# Side-chain changes in a minibinder against an NlpC/P60 domain-containing protein

The target is an NlpC/P60 domain-containing protein.

Target sequence: MKWINKYLSCRYEDGARGPEMFDCWGLVREARHLHMGKRLLPSWGHVRNTDPREFTRAYRAEAVHMEVCQPEHGAIAAVMRGHICVHVALVVQAGGRLKILEINPSRGARCLPLSQWKRDHNTVIYYRDRE

Starting binder sequence: SIEEEALAVMDAVSEEALKQADKRKASPKSQRTLKSVLKRLRKDPEFLKQAAIIQQASGPQAVAAFYINVIATEAENDGNDDAANLIRDAFLNQ

Computed backbone of the complex, before any changes:
Amino acid sequence: MKWINKYLSCRYEDGARGPEMFDCWGLVREARHLHMGKRLLPSWGHVRNTDPREFTRAYRAEAVHMEVCQPEHGAIAAVMRGHICVHVALVVQAGGRLKILEINPSRGARCLPLSQWKRDHNTVIYYRDRE
Amino acid sequence: SIEEEALAVMDAVSEEALKQADKRKASPKSQRTLKSVLKRLRKDPEFLKQAAIIQQASGPQAVAAFYINVIATEAENDGNDDAANLIRDAFLNQ
């Protein structure tokens, strides 16, 4: 997956939508559209990860248009703390193995096996587009 | 079965939601709304299917997180923001 390498060099900036800087939503939004052929999610560029209630309202507004699923290529992984959505990431399949592509302020952009990623995130809901 | 496990999680959350409504002295209207929402969701086969998918993929904490959000959203849709906010506050740090 050569396109993943592009994102691994990007840096985190809250509210950013590319090309060199993203927040977690911005990365998921661009990558799933440009490289997986999925619809372009709303930008929500005014919503900040530092405002968890507003971020969660944006998450809920989008989840209405999606359906829950098992982890699969192209799914959005929503990390929850109680009812608060604290982070989103993108599920990708590479080499017959599911991985998480994500960006966050402490670790930057990374792509790691789903099983390893889940050790740090035990409350996750996966979403895909409705038909 | 995964469905039985998901249902058990839902029942535990429902019990806690009603306990929290009582502890927080929710109005009779809010208690009726919550009871109606909880009964409706428990009987909904499509909702139970979603909960089972989440149970299989991520386990009981994810089912609880999902169900809490749906309870609050359904209370809002029923026109009872007080009940929705009560649920969100009661489970804020789950």

All structures and binding effects described here are computed predictions, not experimental measurements.

## Helices 3 and 4 along the target surface

The first variant carries Ala57Ile, in the binder's helix 3. Ala57 rests against target Gln70 and Tyr126, and its backbone hydrogen-bonds to target Lys118. Put simply, the change is predicted to make the binder hold the target far less tightly. No reliable bound structure emerges, perhaps because a branched side chain fits poorly where the helix lies so close to the target. The starting design stays.

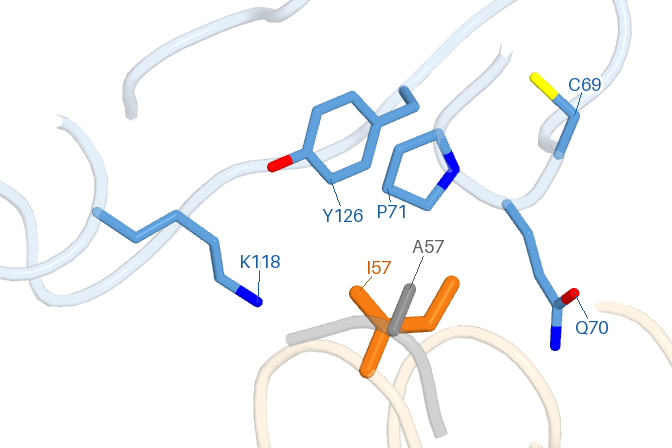
Ala57Ile near target Gln70, Lys118 and Tyr126, with the old side chain in gray, the new one in orange and target residues in blue. Throughout, dashed lines are the polar contacts of just the one model drawn; the description keeps to bonds found in a majority of the models.

Phe66Met changes a helix 4 residue whose ring lies against target Val68 and Ile125. The computed verdict is that binding is much worsened, and Phe66 is retained. The variant has no well-defined position on the target. Methionine is hydrophobic too, but its flexible chain probably cannot replace the ring's broad, rigid surface.

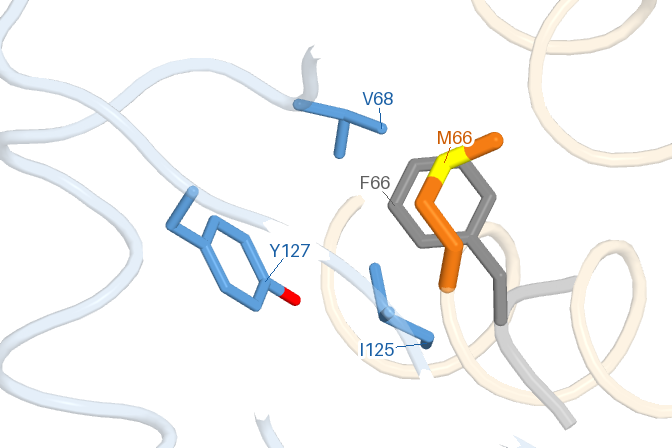
Phe66Met beside target Val68, Ile125 and Tyr127.

Further along helix 4, Ala72Ile replaces a residue with no steady target contact. Here the predicted effect on binding is strongly favorable. Ile72 lies against target Arg60, which also gains a hydrogen bond from binder Thr73 and a salt bridge with binder Glu76. The isoleucine likely supports the arginine's aliphatic stem, holding its charged tip near those polar partners. This becomes the best design so far, and Ile72 is carried forward.

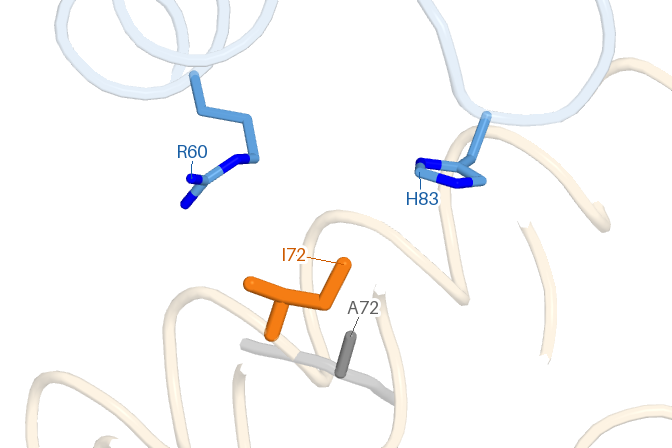
Ala72Ile with target Arg60 and His83.

## The hydrophobic contacts of helices 3 and 5

The next variant combines Ile54Val and Leu92Ala. Ile54, in helix 3, touches target Val68 and Ile125, while Leu92, in helix 5, touches target Ile84. Compared with the best design so far, this binder shows a large loss of predicted affinity and is set aside. Its placement is uncertain. Both changes trim hydrophobic contacts, but the pair alone cannot tell us how much each costs.

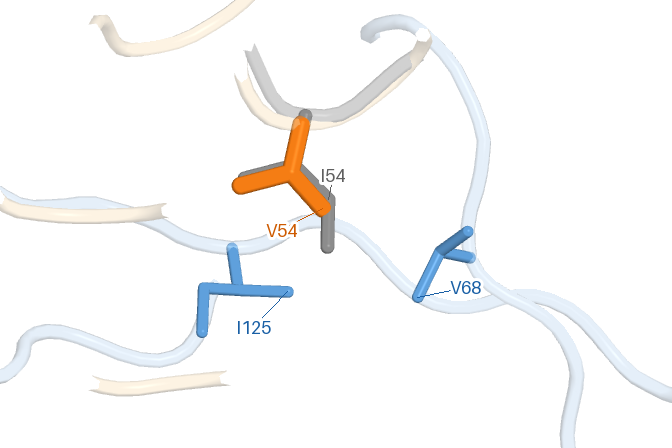
Ile54Val near target Val68 and Ile125, with the variant laid onto the earlier design's pose.

Ile54Val is then made alone, removing one carbon from the side chain that meets target Val68 and Ile125. For this variant, computed affinity falls steeply, again without a dependable bound structure. The change is therefore enough by itself to cause a large loss, probably because valine cannot reach far enough to pack well. Ile54 stays.

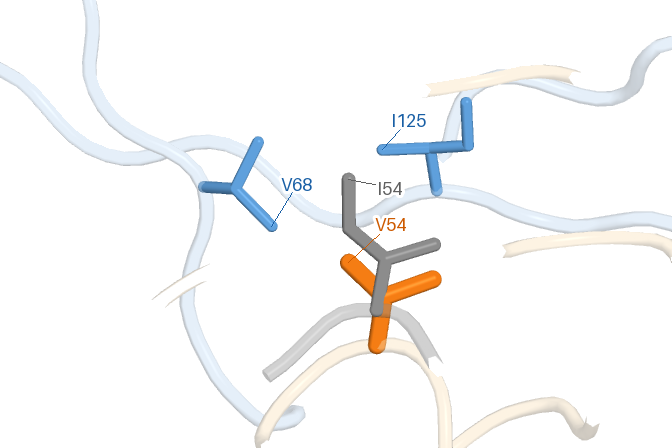
Ile54Val facing target Val68 and Ile125.

Leu92Ala is now paired with Ala21Leu. Ala21, in helix 1, has no lasting contact with the target, whereas Leu92 covers target Ile84. This variant is expected to bind far worse, and neither change is kept. No clear binding mode is found. Uncovering Ile84 is a plausible cause, but Leu21 might also disturb the binder's own fold.

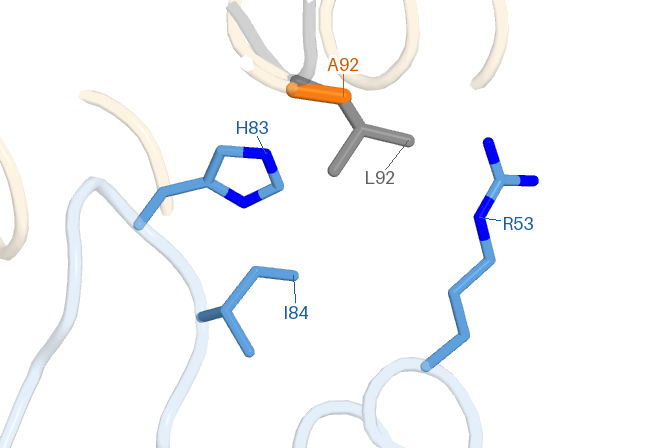
Leu92Ala superposed on the earlier design's pose, near target Arg53, His83 and Ile84.

Leu92Glu puts an acid in place of that same leucine against target Ile84. In short, the binder is predicted to stick less tightly, so the design keeps its leucine at this step. Glu92 forms a salt bridge with target Arg53, but the Ile84 contact goes, as does the hydrogen bond from binder Thr73 to target Arg60. The new charge pair apparently does not repay those losses.

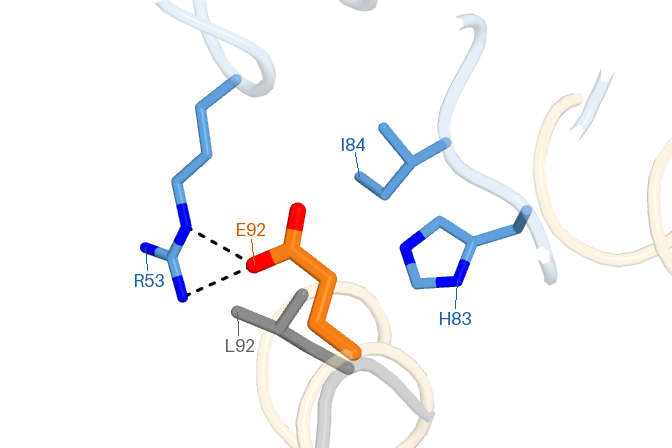
Leu92Glu among target Arg53, His83 and Ile84.

## Around target Arg60, Gln70 and His83

Ile72Arg changes the binder residue that leans on target Arg60. The modelled verdict is much weaker binding, and Ile72 remains. There is no trustworthy complex to inspect, but a positive charge beside Arg60 would be expected to repel it, and the compact hydrophobic support is gone as well.

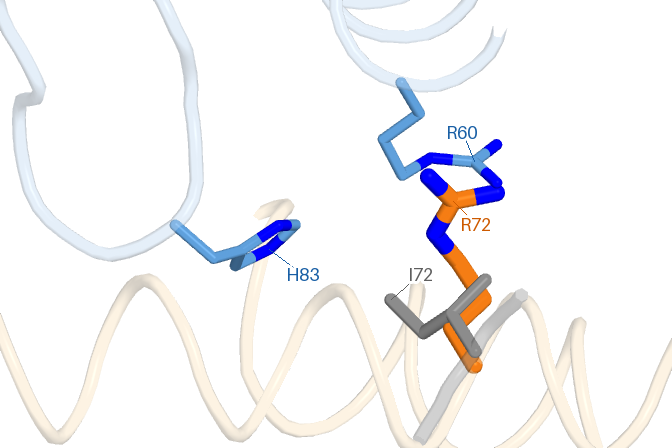
Ile72Arg laid onto the earlier design's pose, beside target Arg60 and His83.

Ala57Met and Asp89Tyr come together. Ala57 contacts target Gln70, Tyr126 and Lys118, and Asp89, in helix 5, forms a salt bridge with target Arg53. For this pair, the binding prediction is strongly unfavorable, and both are dropped. The binder finds no settled position. Methionine may crowd helix 3, and tyrosine cannot supply the salt bridge, so either could be responsible.

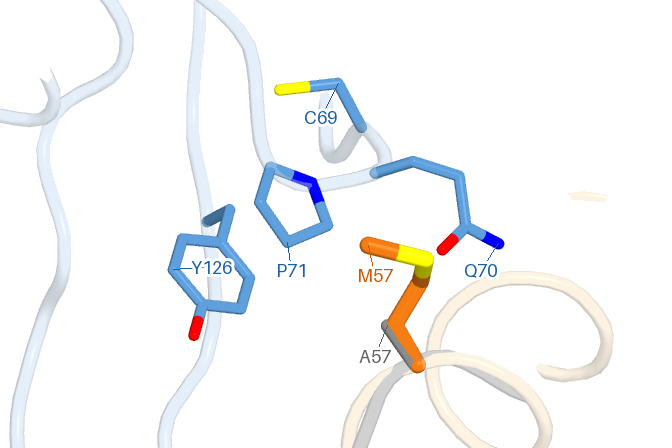
Ala57Met overlaid on the earlier design's pose, near target Gln70, Pro71 and Tyr126.

Another pair is Ile53Tyr with Asn69Leu. Ile53 sits against target Val68 and Cys69, with a backbone hydrogen bond to target Gln70. Asn69 touches target Arg60 and hydrogen-bonds to the backbone of target His83. Against the best design so far, the variant shows a large computed loss of affinity and is discarded. Its bound geometry is unresolved. Tyrosine may be too bulky, and leucine cannot make the side-chain hydrogen bond, but the two effects are not separated.

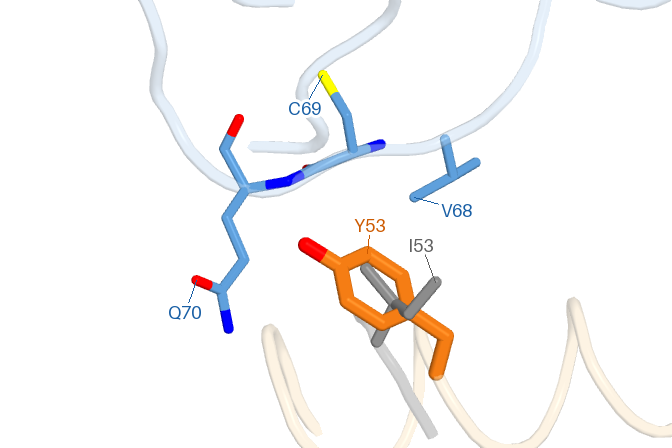
Ile53Tyr with target Val68, Cys69 and Gln70.

Ala57Asp with Leu92Ile alters the alanine next to target Gln70 and Tyr126 and the leucine on target Ile84. Predicted affinity drops sharply, so neither is adopted. With no credible bound structure, the cause is open: aspartate may bring a poorly solvated charge into a close contact, or isoleucine may branch too near the backbone to reach Ile84.

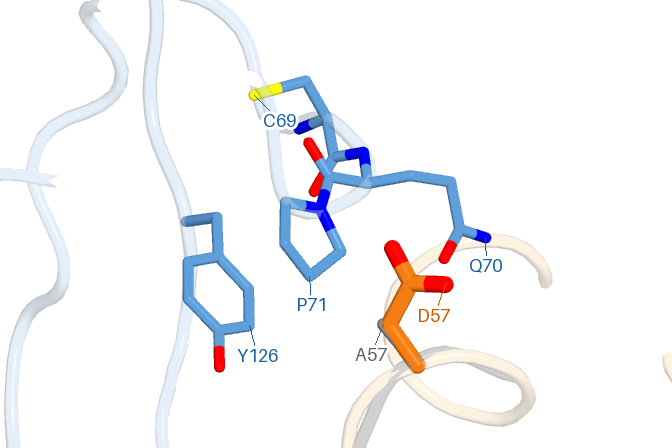
Ala57Asp placed on the earlier design's pose, by target Gln70, Pro71 and Tyr126.

Ala17Leu is combined with Ile72Ala. Ala17, in helix 1, makes no consistent target contact, and Ile72 supports target Arg60. The variant is expected to bind much more weakly and is not kept. It cannot be placed reliably on the target. Returning to Ala72 undoes the earlier gain and could account for the loss, although Leu17 may contribute.

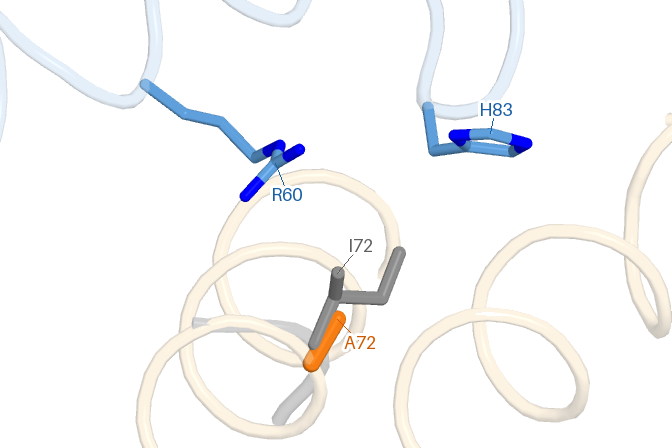
Ile72Ala near target Arg60 and His83, superposed on the earlier design's pose.

Phe91Leu shrinks a helix 5 residue that only grazes target His83. Put plainly, the modelled binder holds on far less tightly, and Phe91 stays. No convincing complex results, and so slight a contact does not explain so large a loss. The ring may help pack the binder's own helices.

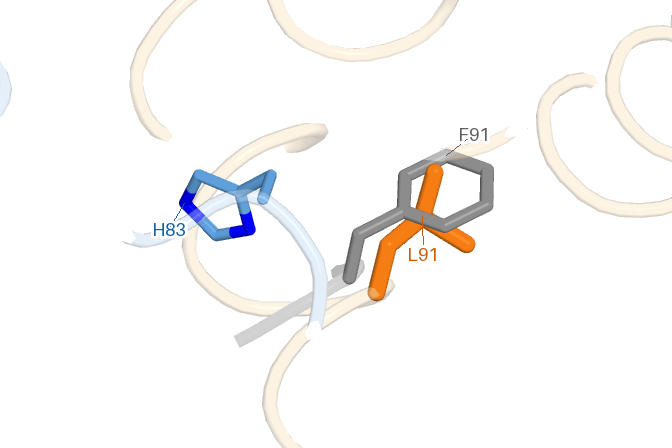
Phe91Leu next to target His83.

Ile53Arg replaces the helix 3 side chain lying on target Val68 and Cys69. The predicted verdict is greatly worsened binding, and the change is rejected. The docking is again uncertain. Arginine is long and charged, and probably a poor substitute for a compact nonpolar group on this patch.

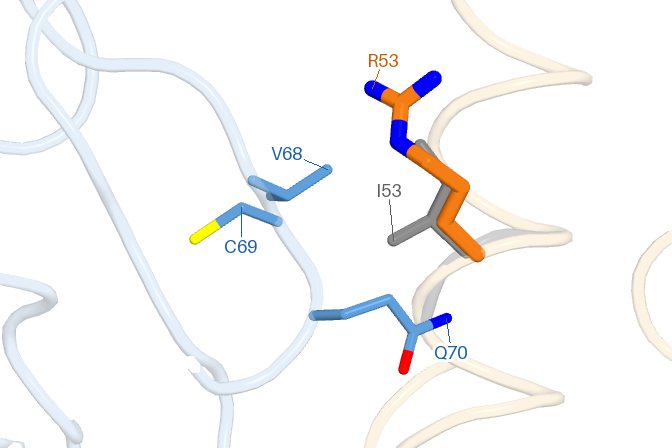
Ile53Arg laid onto the earlier design's pose, with target Val68, Cys69 and Gln70.

Ala57His puts a ring in place of the methyl group that meets target Gln70 and Tyr126. For this change, the computed effect on binding is strongly unfavorable, and Ala57 is kept. His57 hydrogen-bonds to target Gln70, lies against it and Pro71, and preserves the backbone bond to target Lys118. However, it no longer packs against Tyr126, and binder Gln61 loses its hydrogen bond to target Thr123. Extra bulk probably shifts the binder, which would fit the other variants at position 57.

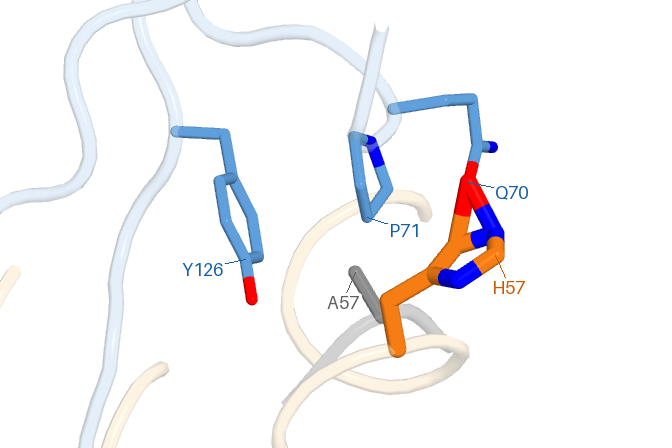
Ala57His among target Gln70, Pro71 and Tyr126.

## Helix 5 and the start of helix 4

Arg88Phe is made together with Leu92Glu. Arg88 touches target His83 but sits near the like charge of target Arg60, and Leu92 contacts target Ile84. Compared with the best design so far, this binder shows a large gain in predicted affinity, and both changes are carried forward.

Phe88 nestles among target Arg53, Thr56, His83 and Ile84, with a backbone hydrogen bond to His83, which Glu92 only brushes. Binder Asn69 gains contact with target Tyr59, and binder Phe91 settles against His83. The hydrogen bonds from binder Ala57, Gln61 and Thr73 to target Lys118, Thr123 and Arg60, respectively, are lost. Because Leu92Glu alone lowers predicted affinity, Phe88 is the likely driver, though it is never tested alone. It removes a repulsion and takes over the Ile84 contact, which may make the leucine dispensable.

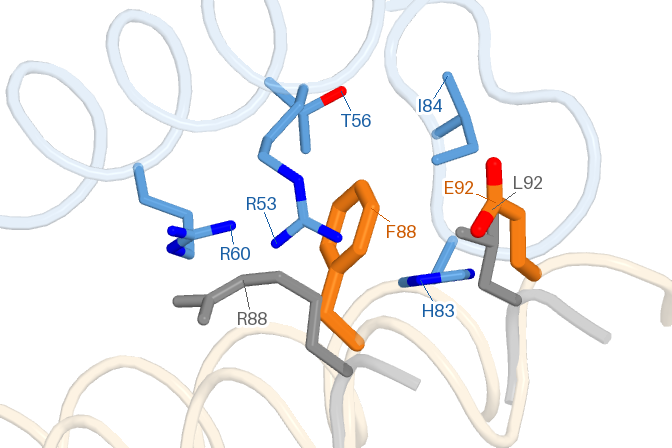
Arg88Phe and Leu92Glu with target Arg53, Thr56, Arg60, His83 and Ile84.

Ala62Trp, made on this new background, enlarges a helix 4 residue that lightly touches target Thr123, Val124 and Ile125. Modelled affinity falls a long way, and Ala62 is retained. No dependable bound arrangement appears. The light contact probably marks a narrow gap against the target strand, with too little room for an indole ring.

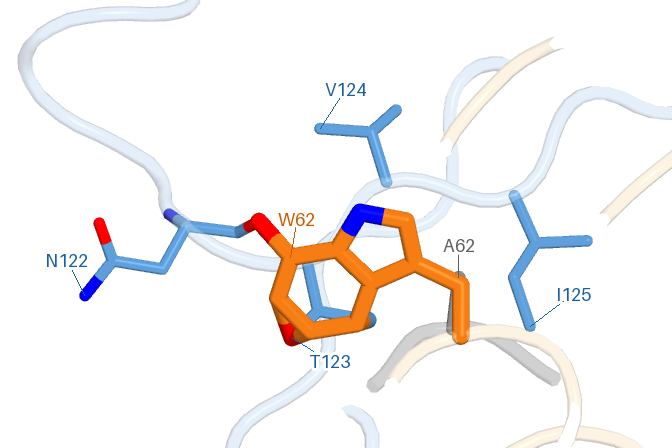
Ala62Trp beside target Asn122, Thr123, Val124 and Ile125.

## The whole interface

The best design overall carries Ala72Ile, Arg88Phe and Leu92Glu. It is predicted to bind far better than the starting design, and its interface is modelled with confidence.

Final binder sequence: SIEEEALAVMDAVSEEALKQADKRKASPKSQRTLKSVLKRLRKDPEFLKQAAIIQQASGPQAVAAFYINVIITEAENDGNDDAANLIFDAFENQ

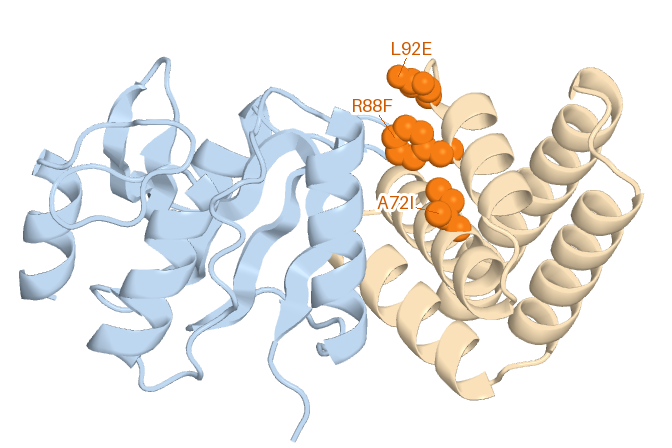
The whole final complex, with the target in pale blue, the binder in pale orange and the side chains that differ from the start as orange spheres.

The predictions favor closely fitted hydrophobic cover for target Val68, Cys69 and Ile125, supplied by binder Ile53, Ile54 and Phe66. Beside this patch they favor alanine at binder positions 57 and 62, where the helices seem to need a close approach. Target Arg60 is best met by a nonpolar isoleucine at binder position 72, with Asn69 and Glu76 as polar partners. Around target His83 and Ile84, the preferred design has aromatic rings at positions 88 and 91, while its Asn85 and Asp89 engage target Arg53.

The predictions disfavor shortening Ile54, giving up the ring at 66 or 91, adding bulk at 57 or 62, and placing arginine at 53 or near target Arg60. They also argue against trading hydrophobic cover for a salt bridge: glutamate at binder position 92 appears acceptable only when another side chain covers target Ile84.